Changing a minibinder at the edge of a DUF2691 sheet

A phenylalanine, set on a strand among valine and tyrosine side chains and bordered by acidic residues, is the most distinctive feature of this site. The target is a DUF2691 domain-containing protein from Bacillota, possibly just one domain of it, and the binder is a 70-residue miniprotein. All structures and binding effects described here were computed, and none was measured.

Target sequence: MINMGVSFKIPNEYGNHLSDILEPLPFNYYQWLINNDEIHIVHDNEFTNQFLFDEDKIISGEKLYEKSKNNTYYMVFVTLRAFLKDGTIKSVSKYKEFTESDCQIILAVYDCSYVIFWCKNSQLVSKMYMYALSKGYEDIKYITEEELIKNKYYIE

Starting binder: MPPVSLFREALEYLRDLLEEAGLPFGSGRAFYRAFEEKGFPSLPLGRPPSEEEIEEAKRFADEFVEELRR

Predicted starting complex, target first:
Amino acid sequence: MINMGVSFKIPNEYGNHLSDILEPLPFNYYQWLINNDEIHIVHDNEFTNQFLFDEDKIISGEKLYEKSKNNTYYMVFVTLRAFLKDGTIKSVSKYKEFTESDCQIILAVYDCSYVIFWCKNSQLVSKMYMYALSKGYEDIKYITEEELIKNKYYIE
Amino acid sequence: MPPVSLFREALEYLRDLLEEAGLPFGSGRAFYRAFEEKGFPSLPLGRPPSEEEIEEAKRFADEFVEELRR
């Protein structure tokens, strides 16, 4: 049995929760592809007409963390895909595509609260699990390779 | 005050419908897109949704599942 990821539920609130989720990761080691995002900036508990990210793009881990920490927002959807800086960037969705690509991490937040984390580094998988426990996130589960092969998860 | 939205209410109802029907459920992106296209407010309203708003959103979820079964 191989753990390839973690899933958990974050609080339904305005905040900077993406920065918290990124905290245990060596996010500055990667470049990040951002796809299919719907993250609304909030000011004084009111939505603005601004998104946290303007368009699908590739950004540094440093800039990703800075934006995620220094703003208040509400996350409906986001998919983050991490690549080594020399890696071939590709929007992968299924587990087989993930394993066959240069993508090292998929971090997805969907339906305003659910987080899915896939990672090729088993030590980071364990670290994220223990971190989620320490943060008091709900419904914390490992995601096994067996589950991913059965296509229980599909990351858009 | 926690943000309350018609989307979250409808999505939780949709998840129950799919489970009862034995249908797979992925992310809610397709439903979110359809929900917005129909004209529902998809973000928290700054007030609790009314009973009628919730029932209409749930009726839309019923229609969405019916489309999946066709």

That phenylalanine is target Phe77. In the starting model, the binder's second helix lay over it, the first helix ran past target Asp111 and Cys112, and binder loops reached target Asn12 and Phe47. Each variant was compared with the baseline, the best design up to that point.

Pro3Ser + Arg15Ile was predicted to weaken binding. Binder Pro3, in the N-terminal loop, had packed against target Asn12, Glu13, Tyr14 and Tyr74, with a backbone hydrogen bond to Asn12, while Arg15 in the first helix had formed a salt bridge with target Asp111. The variant had no reliable pose, and either loss could have been responsible.

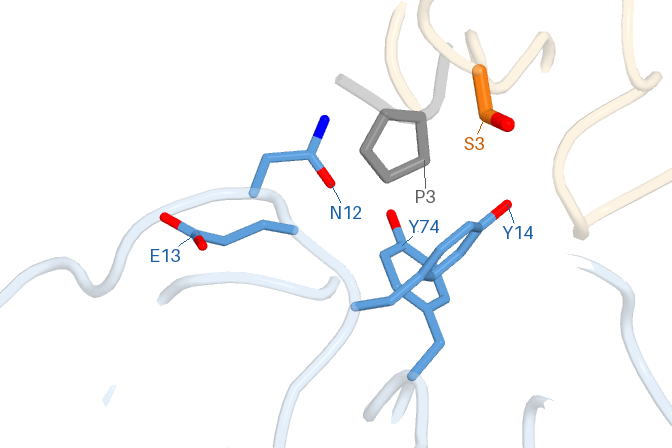
Pro3Ser laid onto the earlier pose near target Asn12, Glu13, Tyr14 and Tyr74, with the old side chain gray, the new one orange and target residues blue. Throughout, dashed lines are the polar contacts of just the one model drawn; the description keeps to bonds found in a majority of the models.

The calculation was essentially indifferent to Arg29Glu + Leu45Ser. The charge reversal in the second helix replaced a salt bridge to target Glu156 with a like-charge approach, but packing on target Asn36 and Phe77 survived. Backbone hydrogen bonds appeared from binder Glu29 to Glu156 and from binder Phe25 to target Tyr154, perhaps compensating. Loop position 45 had no lasting contact either way. The baseline stayed.

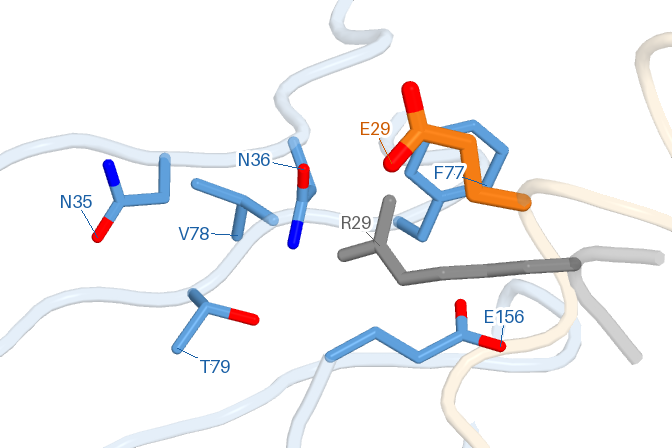
Arg29Glu beside target Asn36, Phe77, Thr79 and Glu156.

Pro44Asp also left predicted binding about where it was. This binder loop residue gave up packing on target Phe47 and Tyr74 for a hydrogen bond to target Tyr14. The exchange was apparently even, and proline was retained.

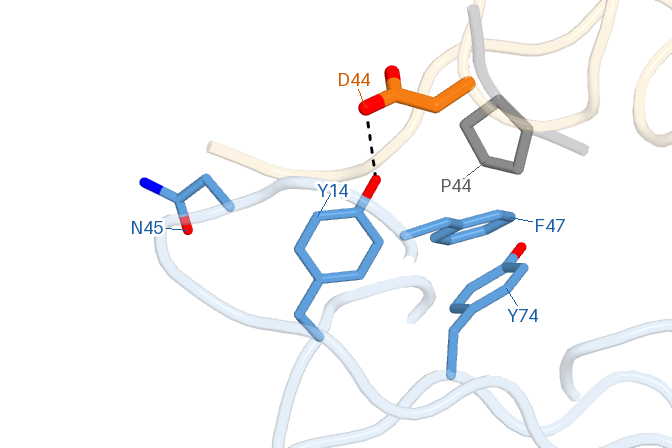
Pro44Asp among target Tyr14, Asn45, Phe47 and Tyr74.

Tyr32Lys was favored by the calculation and became the baseline. The tyrosine, in the second helix, had hydrogen-bonded to target Glu38 and packed on target Val76 and Phe77. Lysine kept that hydrophobic packing and formed a salt bridge with Glu38, so it probably suits a spot where a nonpolar surface ends in an acid. Nearby, binder Phe7 reached Phe77, and Arg8 replaced Arg15 as the salt-bridge partner of target Asp111.

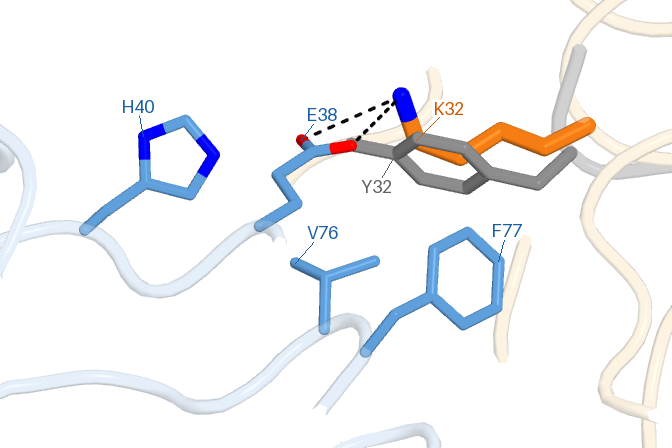
Tyr32Lys with target Glu38, His40, Val76 and Phe77.

Pro3Phe + Glu12Thr was strongly disfavored, and no dependable pose emerged. Besides replacing the proline at the target's Asn12 loop, it removed a first-helix glutamate that had hydrogen-bonded to and packed on target Tyr114. Phenylalanine may be too bulky for the first spot and threonine too short for the second, though the effects could not be separated.

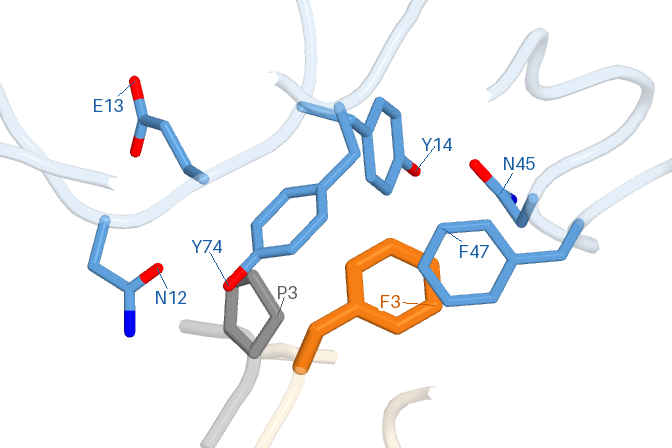
Pro3Phe near target Asn12, Glu13, Tyr14, Phe47 and Tyr74.

For Gly28Phe + Ala30Asn, predicted binding hardly moved. Binder Gly28, in the second helix, had only grazed the target, whereas phenylalanine packed on target Phe77 and Tyr110 and made a backbone hydrogen bond to Glu156. However, binder Pro24, Phe25 and Ser27 lost their packing on target Tyr154, Tyr110 and Phe77, respectively, so the ring may have displaced as much as it added. Position 30 stayed peripheral, and neither change was kept.

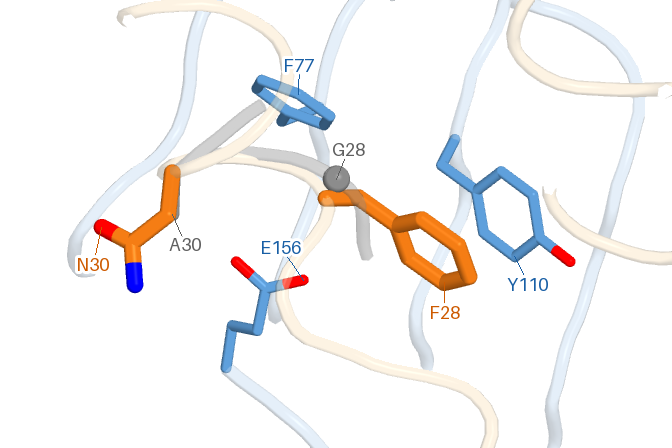
Gly28Phe and Ala30Asn near target Phe77, Tyr110 and Glu156.

The calculation disfavored Pro3Phe + Pro24Trp + Ser27Ala. Along with Pro3, this altered the loop before the second helix, where Pro24 had rested on target Tyr154 and Ser27 had packed on Phe77 and hydrogen-bonded to Glu156. The complex could not be placed with confidence. Every such result so far had involved Pro3, but always with other changes.

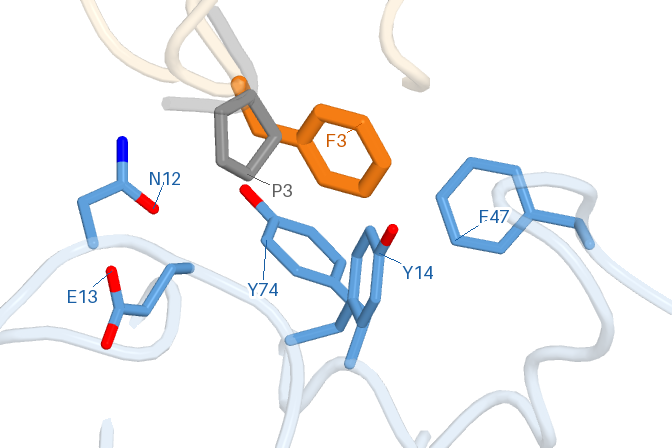
Pro3Phe beside target Asn12, Glu13, Tyr14 and Tyr74.

Phe7Asn + Phe25Trp + Leu43Ser was predicted to weaken binding greatly. Binder Phe7 had packed on target Phe77, Phe25 on target Tyr110, and Leu43 on target His40 and Phe47. Making the first-helix ring and the loop leucine small and polar plausibly stripped away hydrophobic support, but without a trustworthy pose the tryptophan's part is unknown.

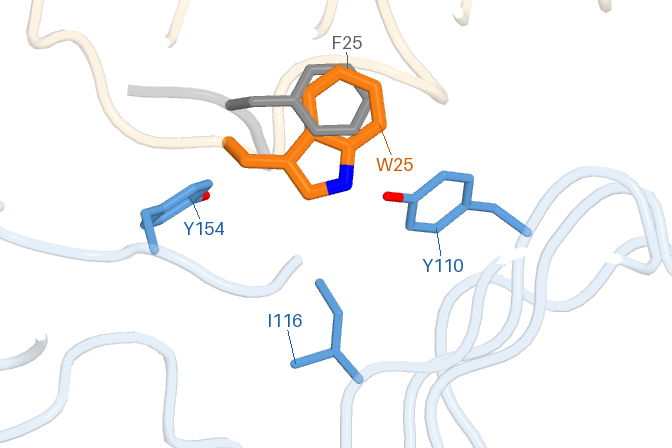
Phe25Trp near target Tyr110, Ile116 and Tyr154.

Leu11Gly + Ser27Tyr was predicted to strengthen binding and was carried forward. Both positions actually lost contact: glycine in the first helix gave up leucine's packing on target Tyr110 and Asp111, and the loop tyrosine only brushed target Glu156. Binder Arg8 left Asp111, Phe7 and Arg8 settled on target Cys112, and binder Glu12 gained a salt bridge with target Lys9. Removing leucine may have let the helix reseat, although the contacts do not establish which change helped.

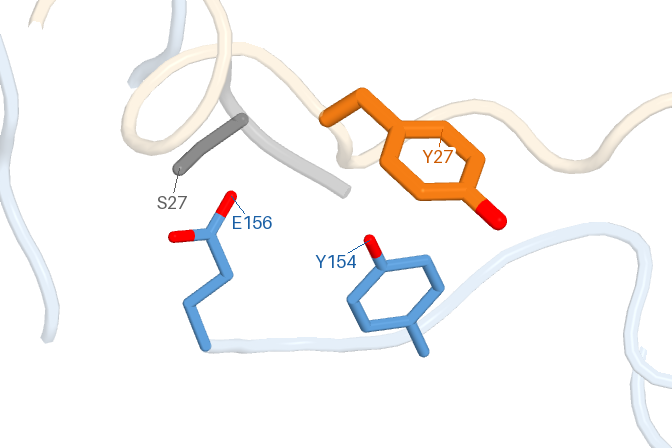
Ser27Tyr near target Tyr154 and Glu156, with the old binder laid onto the new pose.

Phe7Lys + Gly11Glu + Arg15Gly, all in the first helix, was disfavored by the calculation. Lys7 formed a salt bridge with target Asp111 but lost the ring's packing on Phe77, Asp111 and Cys112. Glu11 brought a negative charge close to that same aspartate, and Gly15 abandoned the contact with target Tyr114. The new ion pair apparently could not pay for the repulsion and lost packing.

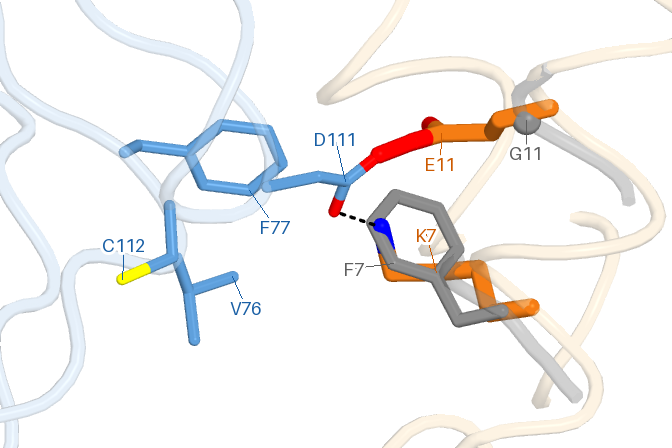
Phe7Lys and Gly11Glu facing target Val76, Phe77, Asp111 and Cys112.

A large drop in predicted binding followed Arg15Lys + Arg29Glu + Leu43Pro, which yielded no convincing pose. Binder Arg15 had lain on target Tyr114, Leu43 on His40 and Phe47, and Arg29 had hydrogen-bonded to target Asn36, Thr79 and Glu156. Since Arg29Glu had been tolerated earlier, suspicion falls on the other changes, though the baseline had shifted since then.

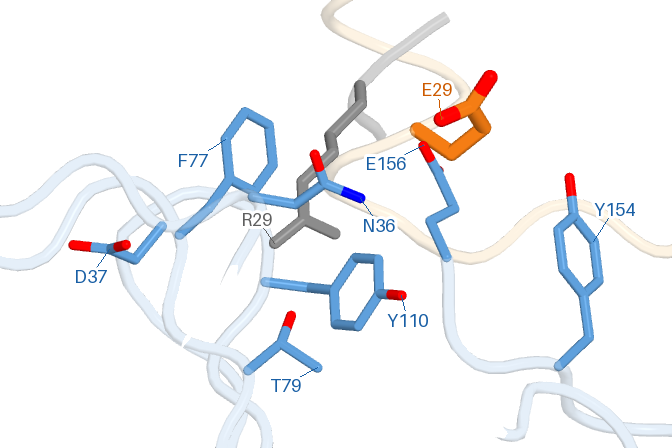
Arg29Glu laid onto the earlier pose near target Asn36, Asp37, Phe77, Thr79 and Glu156.

The calculation favored Phe25His + Gly28Ser + Pro48Glu, making it the new baseline. Binder Ser28 packed on target Phe77 and Tyr110 and added a hydrogen bond to Asp111, a plausible source of the gain. His25 gave up packing on target Tyr110, Tyr114 and Ile116, but lay against Lys152 and Tyr153 and preserved the backbone-to-backbone hydrogen bonds with Lys152 and Tyr154. Loop position 48 remained clear of the target. No change was tested alone.

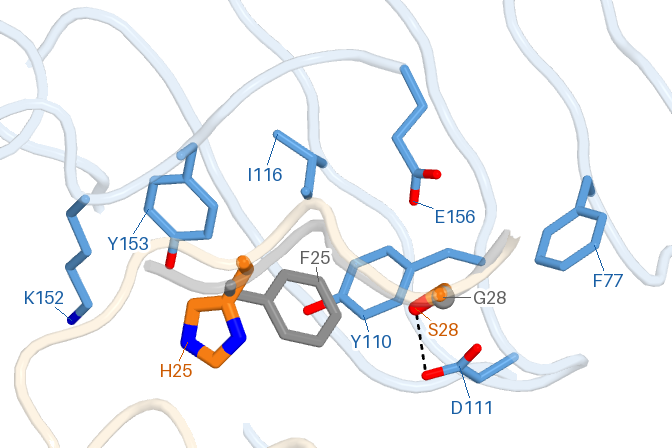
Phe25His and Gly28Ser with target Phe77, Tyr110, Asp111, Lys152, Tyr153 and Glu156.

Val4Phe + His25Tyr was predicted to strengthen binding further, and both changes were adopted. Binder Tyr25 made the same contacts as histidine, and Phe4, in the N-terminal loop, had no steady target partner, so the changed residues offer little explanation. The visible difference was at binder Arg8, which no longer sat close to the like charge of target Lys9, hydrogen-bonded to the backbone of target Ile10 and Cys112, and packed on Ser113.

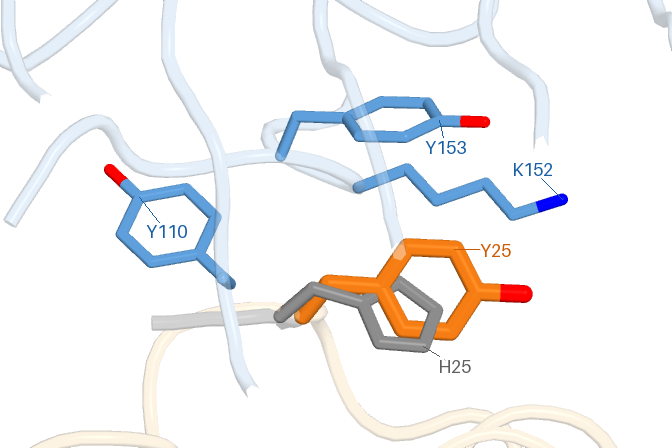
His25Tyr beside target Tyr110, Lys152 and Tyr153.

Pro24Phe + Ser28Phe weakened predicted binding. Binder Phe24 extended its packing to target Asn151, and Phe28 covered Phe77, Tyr110 and Asp111, but the serine's hydrogen bond to Asp111 disappeared. Binder Tyr25 also lost its backbone pairing with target Tyr154, although Arg29 gained a salt bridge with Glu156. As with Gly28Phe, added bulk seemed to disturb the neighboring loop.

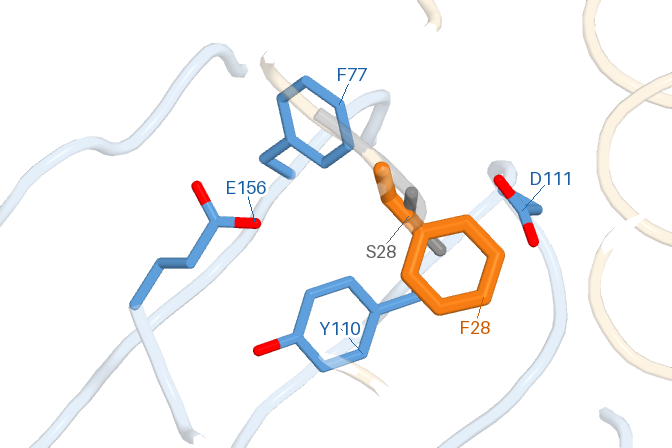
Ser28Phe against target Phe77, Tyr110, Asp111 and Glu156.

Arg15Gly + Pro24His + Tyr27Gly was heavily disfavored by the calculation. Binder Gly15 lost the packing on target Tyr114, His24 moved from target Lys152 and Tyr154 to Asn151 and Tyr153, hydrogen-bonding to the asparagine, and Gly27 remained marginal. Binder Arg8 lost its backbone partners and returned toward target Lys9. Extra flexibility from the glycines and the missing proline may have contributed.

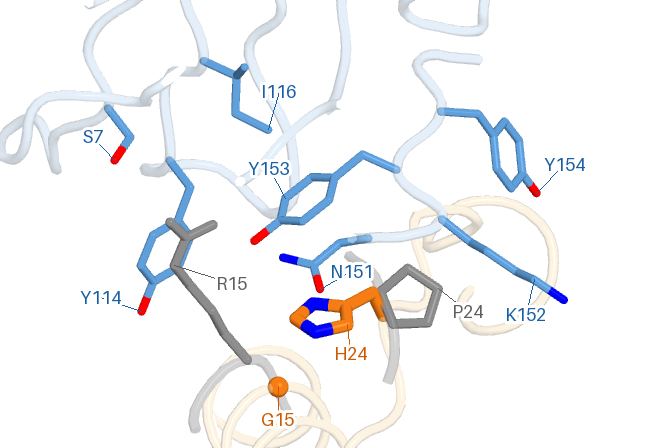
Pro24His and Arg15Gly near target Tyr114, Asn151, Lys152, Tyr153 and Tyr154.

Arg8Pro was predicted to weaken binding sharply. Proline still touched target Cys112, but lost the hydrogen bonds to the Ile10 and Cys112 backbone and the packing on Asn12 and Ser113. Binder Pro3, Phe7 and Pro24 lost contacts too. This lone change shows that position 8 mattered in the model, although proline probably distorted the first helix as well as removing the arginine's reach.

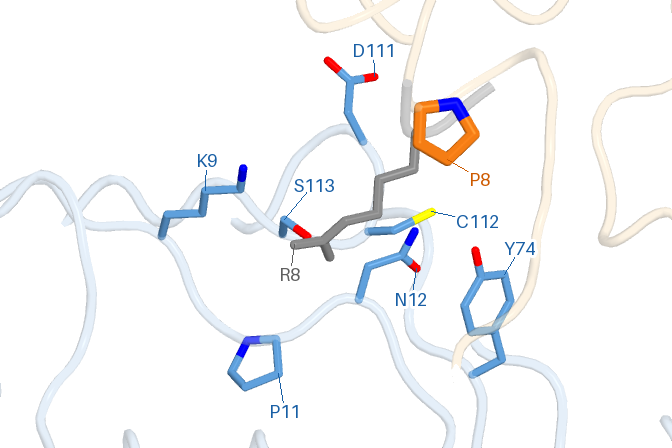
Arg8Pro near target Lys9, Asn12, Asp111, Cys112 and Ser113.

The best design overall was the one produced by Val4Phe + His25Tyr. Relative to the start it carried Val4Phe + Leu11Gly + Phe25Tyr + Ser27Tyr + Gly28Ser + Tyr32Lys + Pro48Glu, with a confidently modelled interface and much stronger predicted binding.

Final binder: MPPFSLFREAGEYLRDLLEEAGLPYGYSRAFKRAFEEKGFPSLPLGREPSEEEIEEAKRFADEFVEELRR

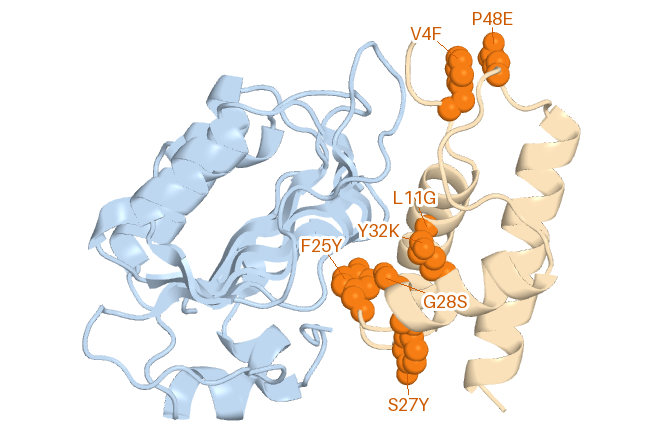
The whole final complex, with the target pale blue, the binder pale orange and side chains that differ from the start as orange spheres.

The predictions favor a binder that covers target Phe77 while supplying polar partners around it. The clearest evidence, from single changes, supports lysine at binder position 32, spanning target Val76 and Phe77 to reach Glu38, and arginine at position 8, bonding to the target backbone at Ile10 and Cys112. Combined changes suggest a hydrophobic ring at position 7 and a small hydrogen-bonding side chain at 28, facing target Asp111. Position 25 accepted phenylalanine, histidine or tyrosine while its backbone paired with target Lys152 and Tyr154.

Binder Pro3, Arg15, Pro24 and Leu43 are worth keeping, since every variant that replaced one was disfavored, though none was replaced alone. Binder Glu12 and Glu19 complement target Lys9 and Lys152, while positions 29 and 44 showed some tolerance. The calculations argue against proline at position 8 and, less directly, against a polar residue at 7, an acid at 11 beside target Asp111, and extra bulk at 24 and 28 that costs hydrogen bonds.